Student: The target is the bacterial small ribosomal subunit protein uS15.

Its sequence: MGLDTSTKKQIINDHKLNDSDTGSTEVQIAILTKRILGLTDHLIQHNHDEITRRGLLRLVSQRRKLLRYLKSENTQRYLSIIATLNLRK

The starting minibinder: DEEEEEEEEFEADIEFGKDEVDLIKEIASQLAKKLPKSLQKAYKELEKDLEKAEEVIEEIKELEEAEDITDKVFDKLDKALEKFLEAIGKQ

Predicted structure:
Amino acid sequence: MGLDTSTKKQIINDHKLNDSDTGSTEVQIAILTKRILGLTDHLIQHNHDEITRRGLLRLVSQRRKLLRYLKSENTQRYLSIIATLNLRK
Amino acid sequence: DEEEEEEEEFEADIEFGKDEVDLIKEIASQLAKKLPKSLQKAYKELEKDLEKAEEVIEEIKELEEAEDITDKVFDKLDKALEKFLEAIGKQ
Repeated sequence: MGLDTSTKKQIINDHKLNDSDTGSTEVQIAILTKRILGLTDHLIQHNHDEITRRGLLRLVSQRRKLLRYLKSENTQRYLSIIATLNLRK
Repeated sequence: DEEEEEEEEFEADIEFGKDEVDLIKEIASQLAKKLPKSLQKAYKELEKDLEKAEEVIEEIKELEEAEDITDKVFDKLDKALEKFLEAIGKQ
């Protein structure tokens, strides 16, 4: 939940499909992924924070819904975003 | 070419399942760096659930009903993550 404005702009620029694309599905998925990991980092230090814990679960579900939507809309775009996110280290 | 598109969609379904497992693995890995010993059992249970999910996803490559099985795996992953996070919150 703690993404600053400059970080959000960089994510939008890195994932937009064209110059007018500031809210595409790929951009939203990338933002959600970073938010999820940021909330996880917050929970390392604040494990009793129930609001953040529930928020983390909500973001995971929302990210899944967007990925499922993108996969059904355009399989190649979906495969590209998964490769870009590179969680499988 | 329709056969290529169908195969690509099946591969995307498999990768979708794997990506969801990988996300939960990353969350668990970050949290594990500071887990007290009292939570080791909960972490092992989550690891076990993740290994099962990976096994099912790999077996889906040989099944023709991948979409329905993938949804069931996602429900189990959501419940596993929620249970793990609740255990952490009780500490």

Tutor: Every structure and change in binding here is predicted, not measured.

Student: Does A12V make the binder stick better?

Tutor: Yes, predicted binding improves greatly. In the binder's first helix, A12 rests against target K71 and Y78. Valine keeps both and also reaches T75, so it probably fills this patch better. Nearby, binder D19 trades a salt bridge with target R63 for a hydrogen bond to Y78. This variant becomes the current lead.

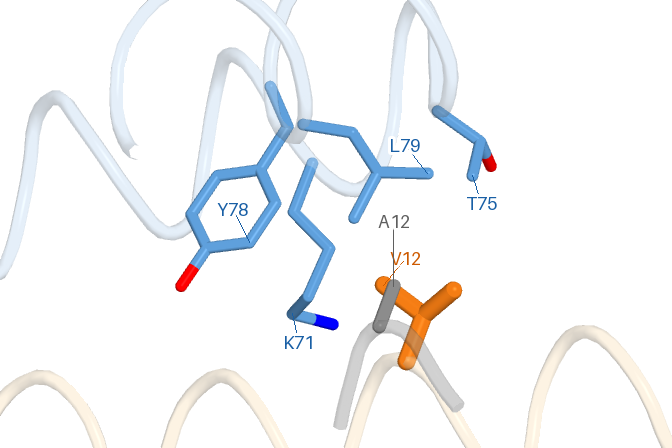
A12V beside target K71, T75 and Y78, with the old side chain gray, the new one orange and target residues blue. Each close-up shows one of several predicted models, with close polar atoms joined by dashes; the text follows the consensus of the predictions, so the two can differ.

Student: What would you anticipate from adding E15N?

Tutor: A decline in predicted binding. Binder E15, in the first helix, forms a salt bridge with target R88, whereas neutral asparagine only grazes target Y78. Losing that pairing may contribute, as may binder D19 losing its bond to Y78.

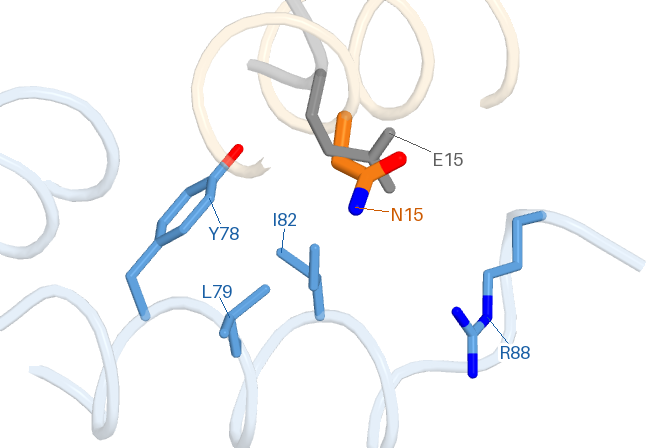
E15N near target Y78, I82 and R88.

Student: Do D13N, D19H and K34H together tighten or loosen the modelled complex?

Tutor: They tighten it in the model. Along the first helix, N13 replaces a salt bridge to target K71 with a hydrogen bond, and H34 lies against target I44 as lysine does. H19 gives up aspartate's links to target Y78 and R88, but hydrogen-bonds to R63 and nestles against R63, I82 and L87. The ring's fit may help, though no mutation can be credited separately. All three join A12V in the current lead.

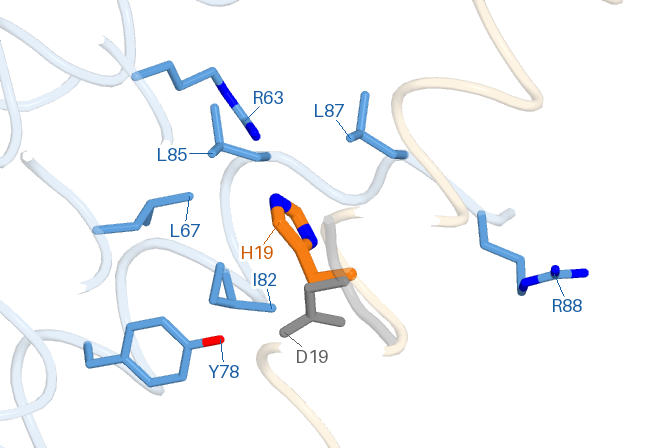
D19H among target R63, Y78, I82, L87 and R88.

Student: Would a variant with I24V, E26A and E82Q lose grip?

Tutor: Yes, its predicted grip loosens sharply. Binder position 24 loses a faint contact with target V60, position 26 still skims target L37, and position 82, in the third helix, stays against target L57. These small differences don't explain such a drop.

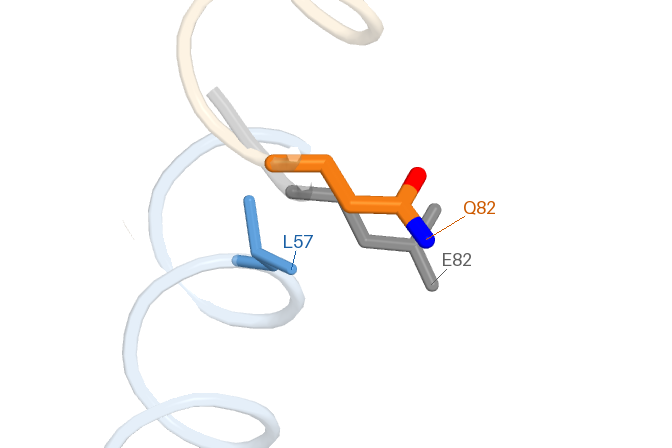
E82Q beside target L57.

Student: Do L23K, E82A and I88G improve binding?

Tutor: No, predicted binding is far worse, and the binder cannot be placed reliably. In the current lead, L23 sits among target I36, V60, R63 and L87, E82 meets target L57, and I88 meets target N47. Charge in a largely nonpolar pocket and a helix-weakening glycine are both plausible causes.

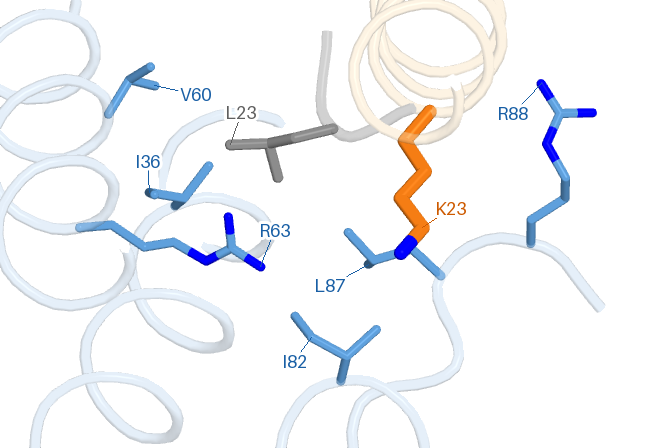
L23K laid onto the current lead's pose, near target I36, V60, R63 and L87.

Student: What do you expect from E26D?

Tutor: Weaker predicted binding. Binder E26 only brushes target L37, and the shorter aspartate brushes L37 and L87. The contacts offer little explanation, though aspartate generally suits a helix less well.

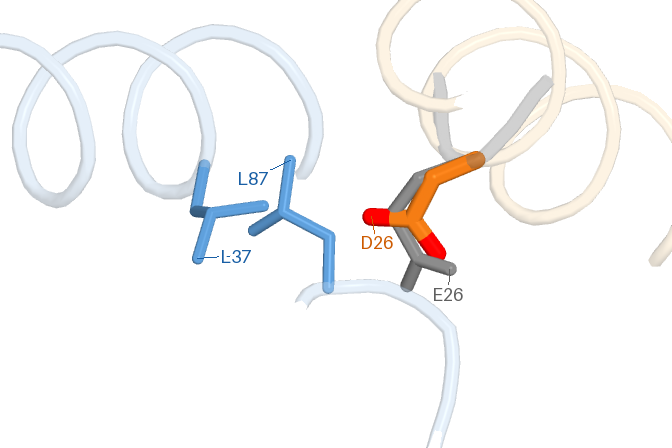
E26D beside target L37 and L87.

Student: Do D1S, L23T and K25R tighten or loosen the complex?

Tutor: Neither; modelled binding is about the same. Binder positions 1 and 25 have no lasting target contact before or after. T23 exchanges leucine's pocket contacts for a hydrogen bond to target R63, while binder H19 lets go of R63 and L87. Gains and losses may cancel, and the current lead stays.

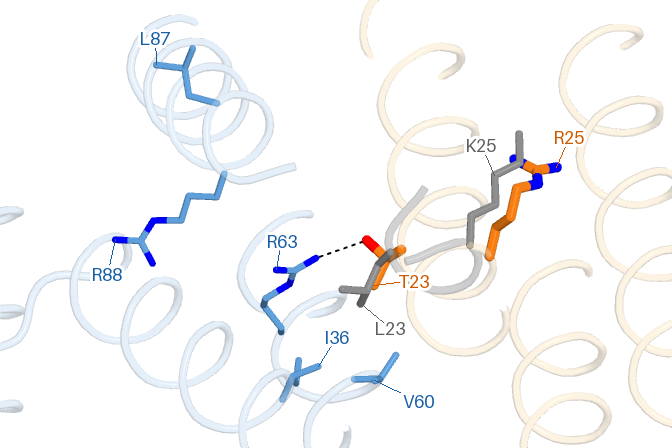
L23T and K25R with target I36, V60, R63, L87 and R88.

Student: Would E82K cost the binder its grip?

Tutor: Its predicted grip loosens greatly. Both side chains lie against target L57, so the explanation may be charge. This target face is rich in arginine and lysine, which would favor glutamate over another positive group.

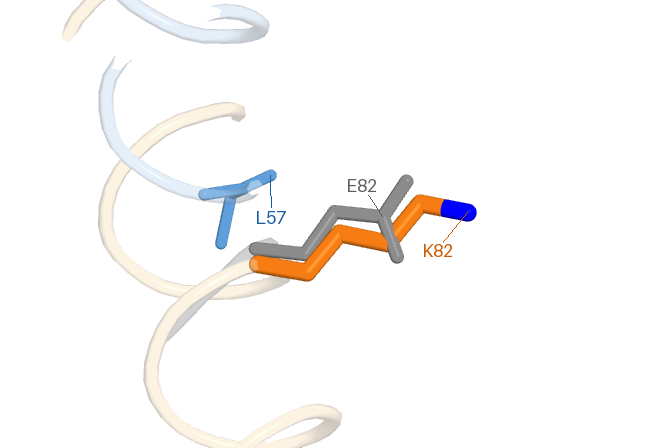
E82K next to target L57.

Student: Does E15N help now that the current lead carries H19?

Tutor: No, it again worsens predicted binding. Here binder E15 only skims target Y78 and I82. Asparagine gains a hydrogen bond to Y78, but binder D22 loses its salt bridge to target R88. Both E15N results suggest that negative charge is useful in this area.

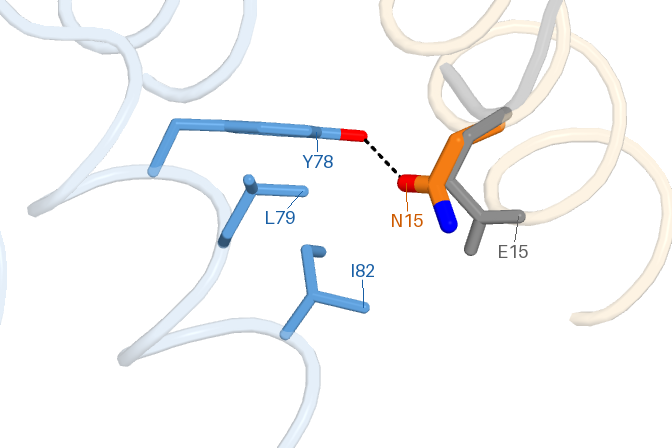
E15N near target Y78, L79 and I82.

Student: What would you anticipate from L23T alone?

Tutor: A predicted decline. Threonine again hydrogen-bonds to target R63 but gives up leucine's contacts with I36, V60 and L87, and binder H19 loses packing too. The polar bond apparently cannot replace that fit, which suggests that D1S, K25R or both offset the cost in the earlier variant.

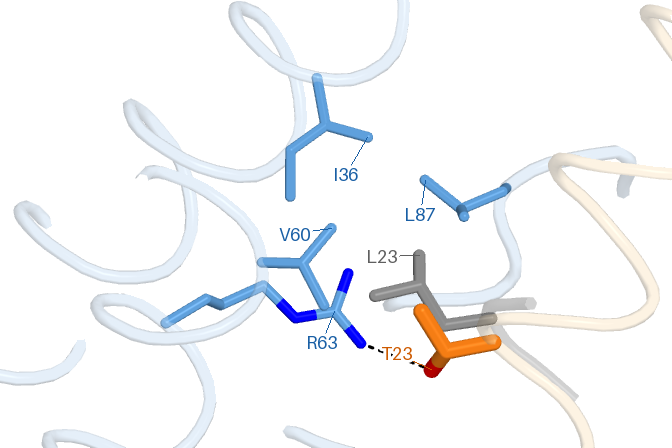
L23T among target I36, V60, R63 and L87.

Student: Is the complex tighter or looser with E20K, D22T and L31Y?

Tutor: Much looser in the model, with no trustworthy bound arrangement. In the current lead, E20 forms salt bridges with target R63 and R64, D22 pairs with target R88, and L31 rests on target T40. Removing both acids and putting lysine beside arginines probably hurts, although the bulky tyrosine may share the blame.

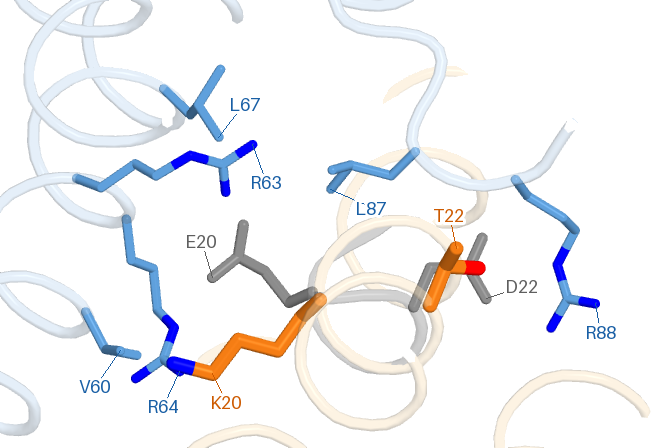
E20K and D22T laid onto the current lead's pose, near target R63, R64 and R88.

Student: Would E15R, L85I and K90S weaken the grip?

Tutor: Yes, the predicted grip weakens. R15 leans on target L79, where glutamate grazes Y78 and I82. In the binder's third helix, I85 keeps leucine's contacts with target R53, L56 and L57, and position 90 still just reaches target H48. The charge reversal fits the E15N results, but its effect isn't isolated.

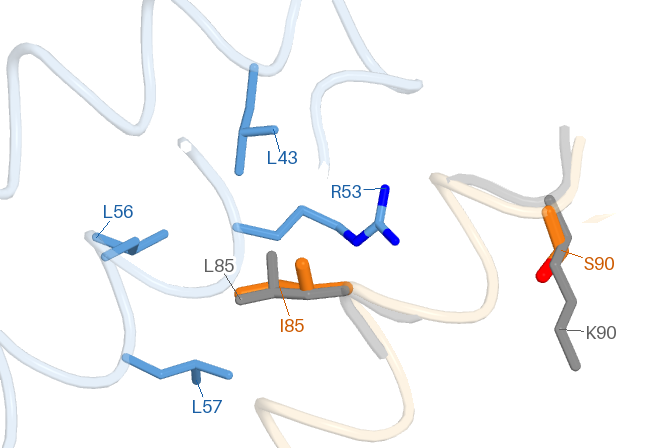
L85I and K90S with target R53, L56 and L57.

Student: Does L23F make the binder stick better?

Tutor: No, computed binding gets worse. Phenylalanine keeps target I36 and R63 and reaches T33, but loses V60 and L87. Binder H19 also loses its hold on R63 and L87. The pocket seems to need leucine's shape as well as its nonpolar character.

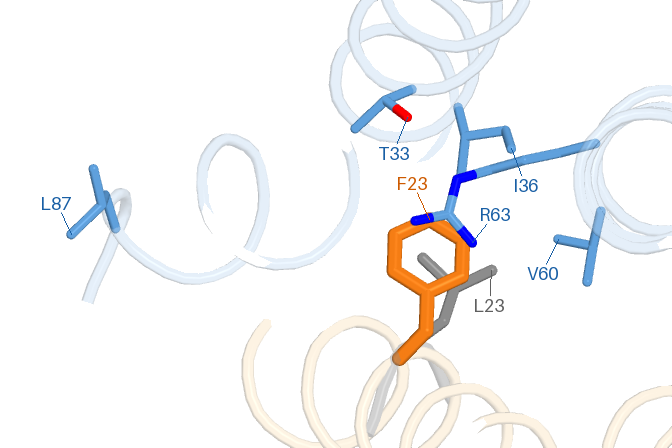
L23F among target T33, I36, V60, R63 and L87.

Student: What outcome would you expect for I88N?

Tutor: A steep decline in predicted binding. Near the end of the third helix, binder I88 lies against target N47 and makes a backbone hydrogen bond with it. The variant has no dependable placement to inspect, but isoleucine's nonpolar bulk may be what seats this end.

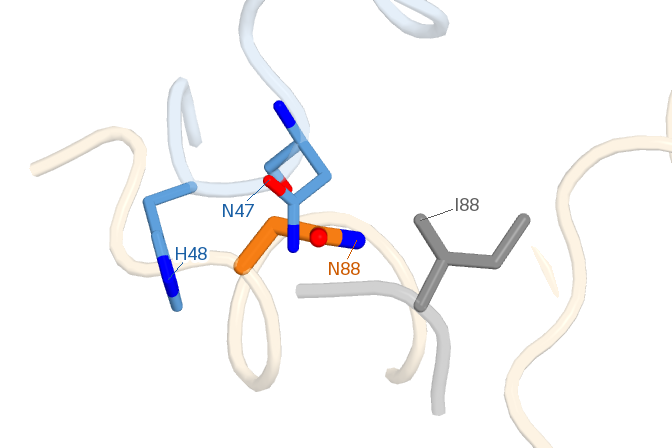
I88N laid onto the current lead's pose, beside target N47 and H48.

Student: Do L23A, I27T and L85M tighten or loosen the complex?

Tutor: They loosen the modelled complex greatly. Binder A23 retains only a trace of contact with target R63, and T27 merely skims target I36, T40 and L56, whereas isoleucine sits firmly against I36 and L56. Binder M85 keeps leucine's partners and adds a backbone hydrogen bond to target R53. Lost nonpolar packing along the first helix is a likely, though unproven, cause.

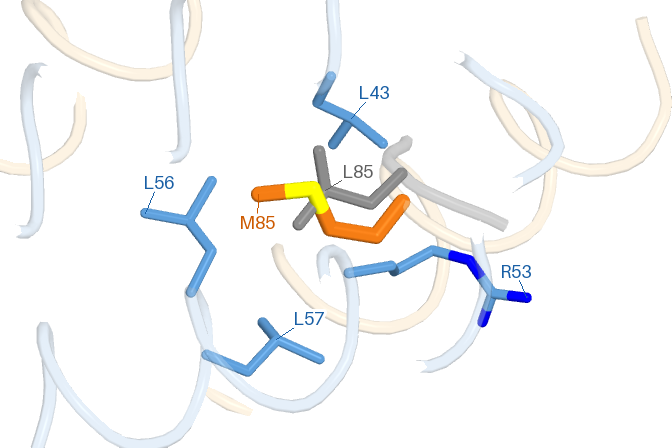
L85M beside target L43, R53, L56 and L57.

Student: Would a variant with F16Y, L23K and L31Y lose grip?

Tutor: Yes, its predicted grip loosens severely, and the binder shifts. Binder F16 touches target R64, L67, R68, K71 and Y78, but tyrosine keeps only L67. Binder K23 hardly reaches target I36, and Y31 loses leucine's contact with target T40. Several nonpolar contacts suffer together, so no single mutation can be blamed.

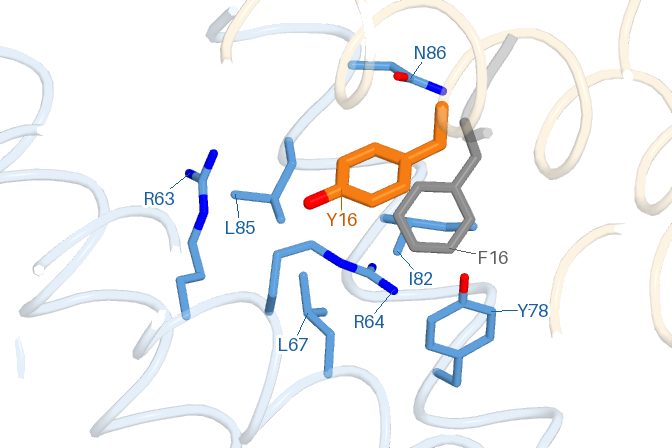
F16Y near target R64, L67 and Y78, with the old binder laid onto the new pose.

Student: Do E15K, E82D and L85V improve binding?

Tutor: No, predicted binding worsens, and the binder docks differently. Its position 15 moves from the edge of target Y78 and I82 to N86. D82 leaves target L57 for a salt bridge with K65, and V85 keeps target L57 but trades R53 and L56 for R58. The new contacts apparently don't make up for the old arrangement.

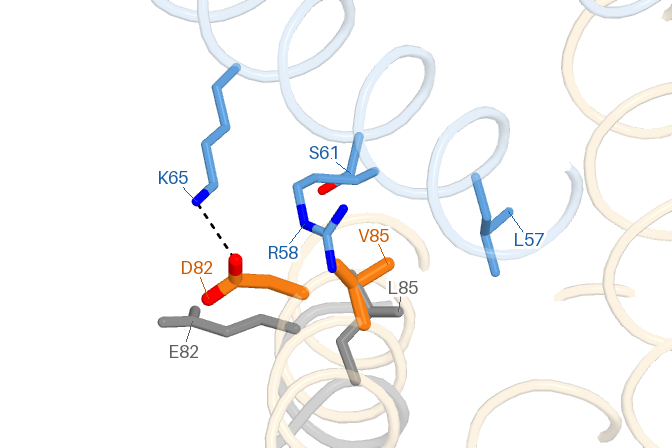
L85V and E82D near target L57, R58 and K65, with the old binder laid onto the new pose.

Student: Which design comes out best overall?

Tutor: The one carrying A12V, D13N, D19H and K34H, which is predicted to bind far better than the start, with a confidently modelled interface.

Its sequence: DEEEEEEEEFEVNIEFGKHEVDLIKEIASQLAKHLPKSLQKAYKELEKDLEKAEEVIEEIKELEEAEDITDKVFDKLDKALEKFLEAIGKQ

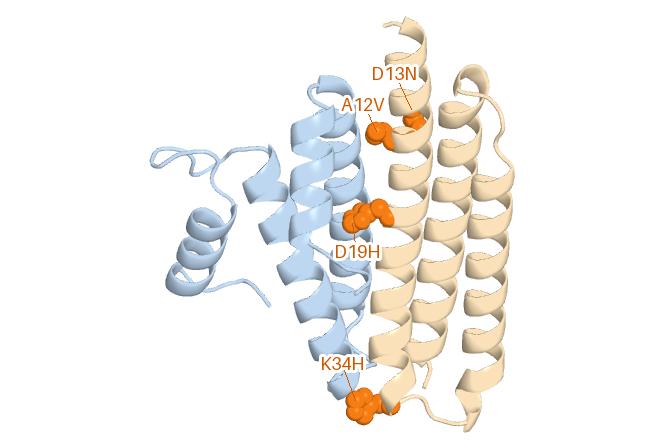
The whole final complex, with the target pale blue, the binder pale orange and side chains that differ from the start as orange spheres.

Student: So what does this target want from a binder?

Tutor: The predictions favor closely fitting nonpolar side chains along two binder helices: V12, F16, L23, I27 and L31 in the first, and F74, L81, L85 and I88 in the third. Single mutations support valine over alanine at 12, leucine over threonine or phenylalanine at 23, and isoleucine over asparagine at 88. The rest is inferred from contacts or combined mutations, and N13, H19 and H34 are favored as a set.

They also favor acids facing this basic surface. Binder E20, D22, D71 and D78 pair with target arginines, and glutamate is preferred at binder positions 15 and 82 even without a salt bridge in the final model. They argue against adding positive charge at the interface, shrinking the nonpolar anchors, or giving up a snug fit to gain a hydrogen bond.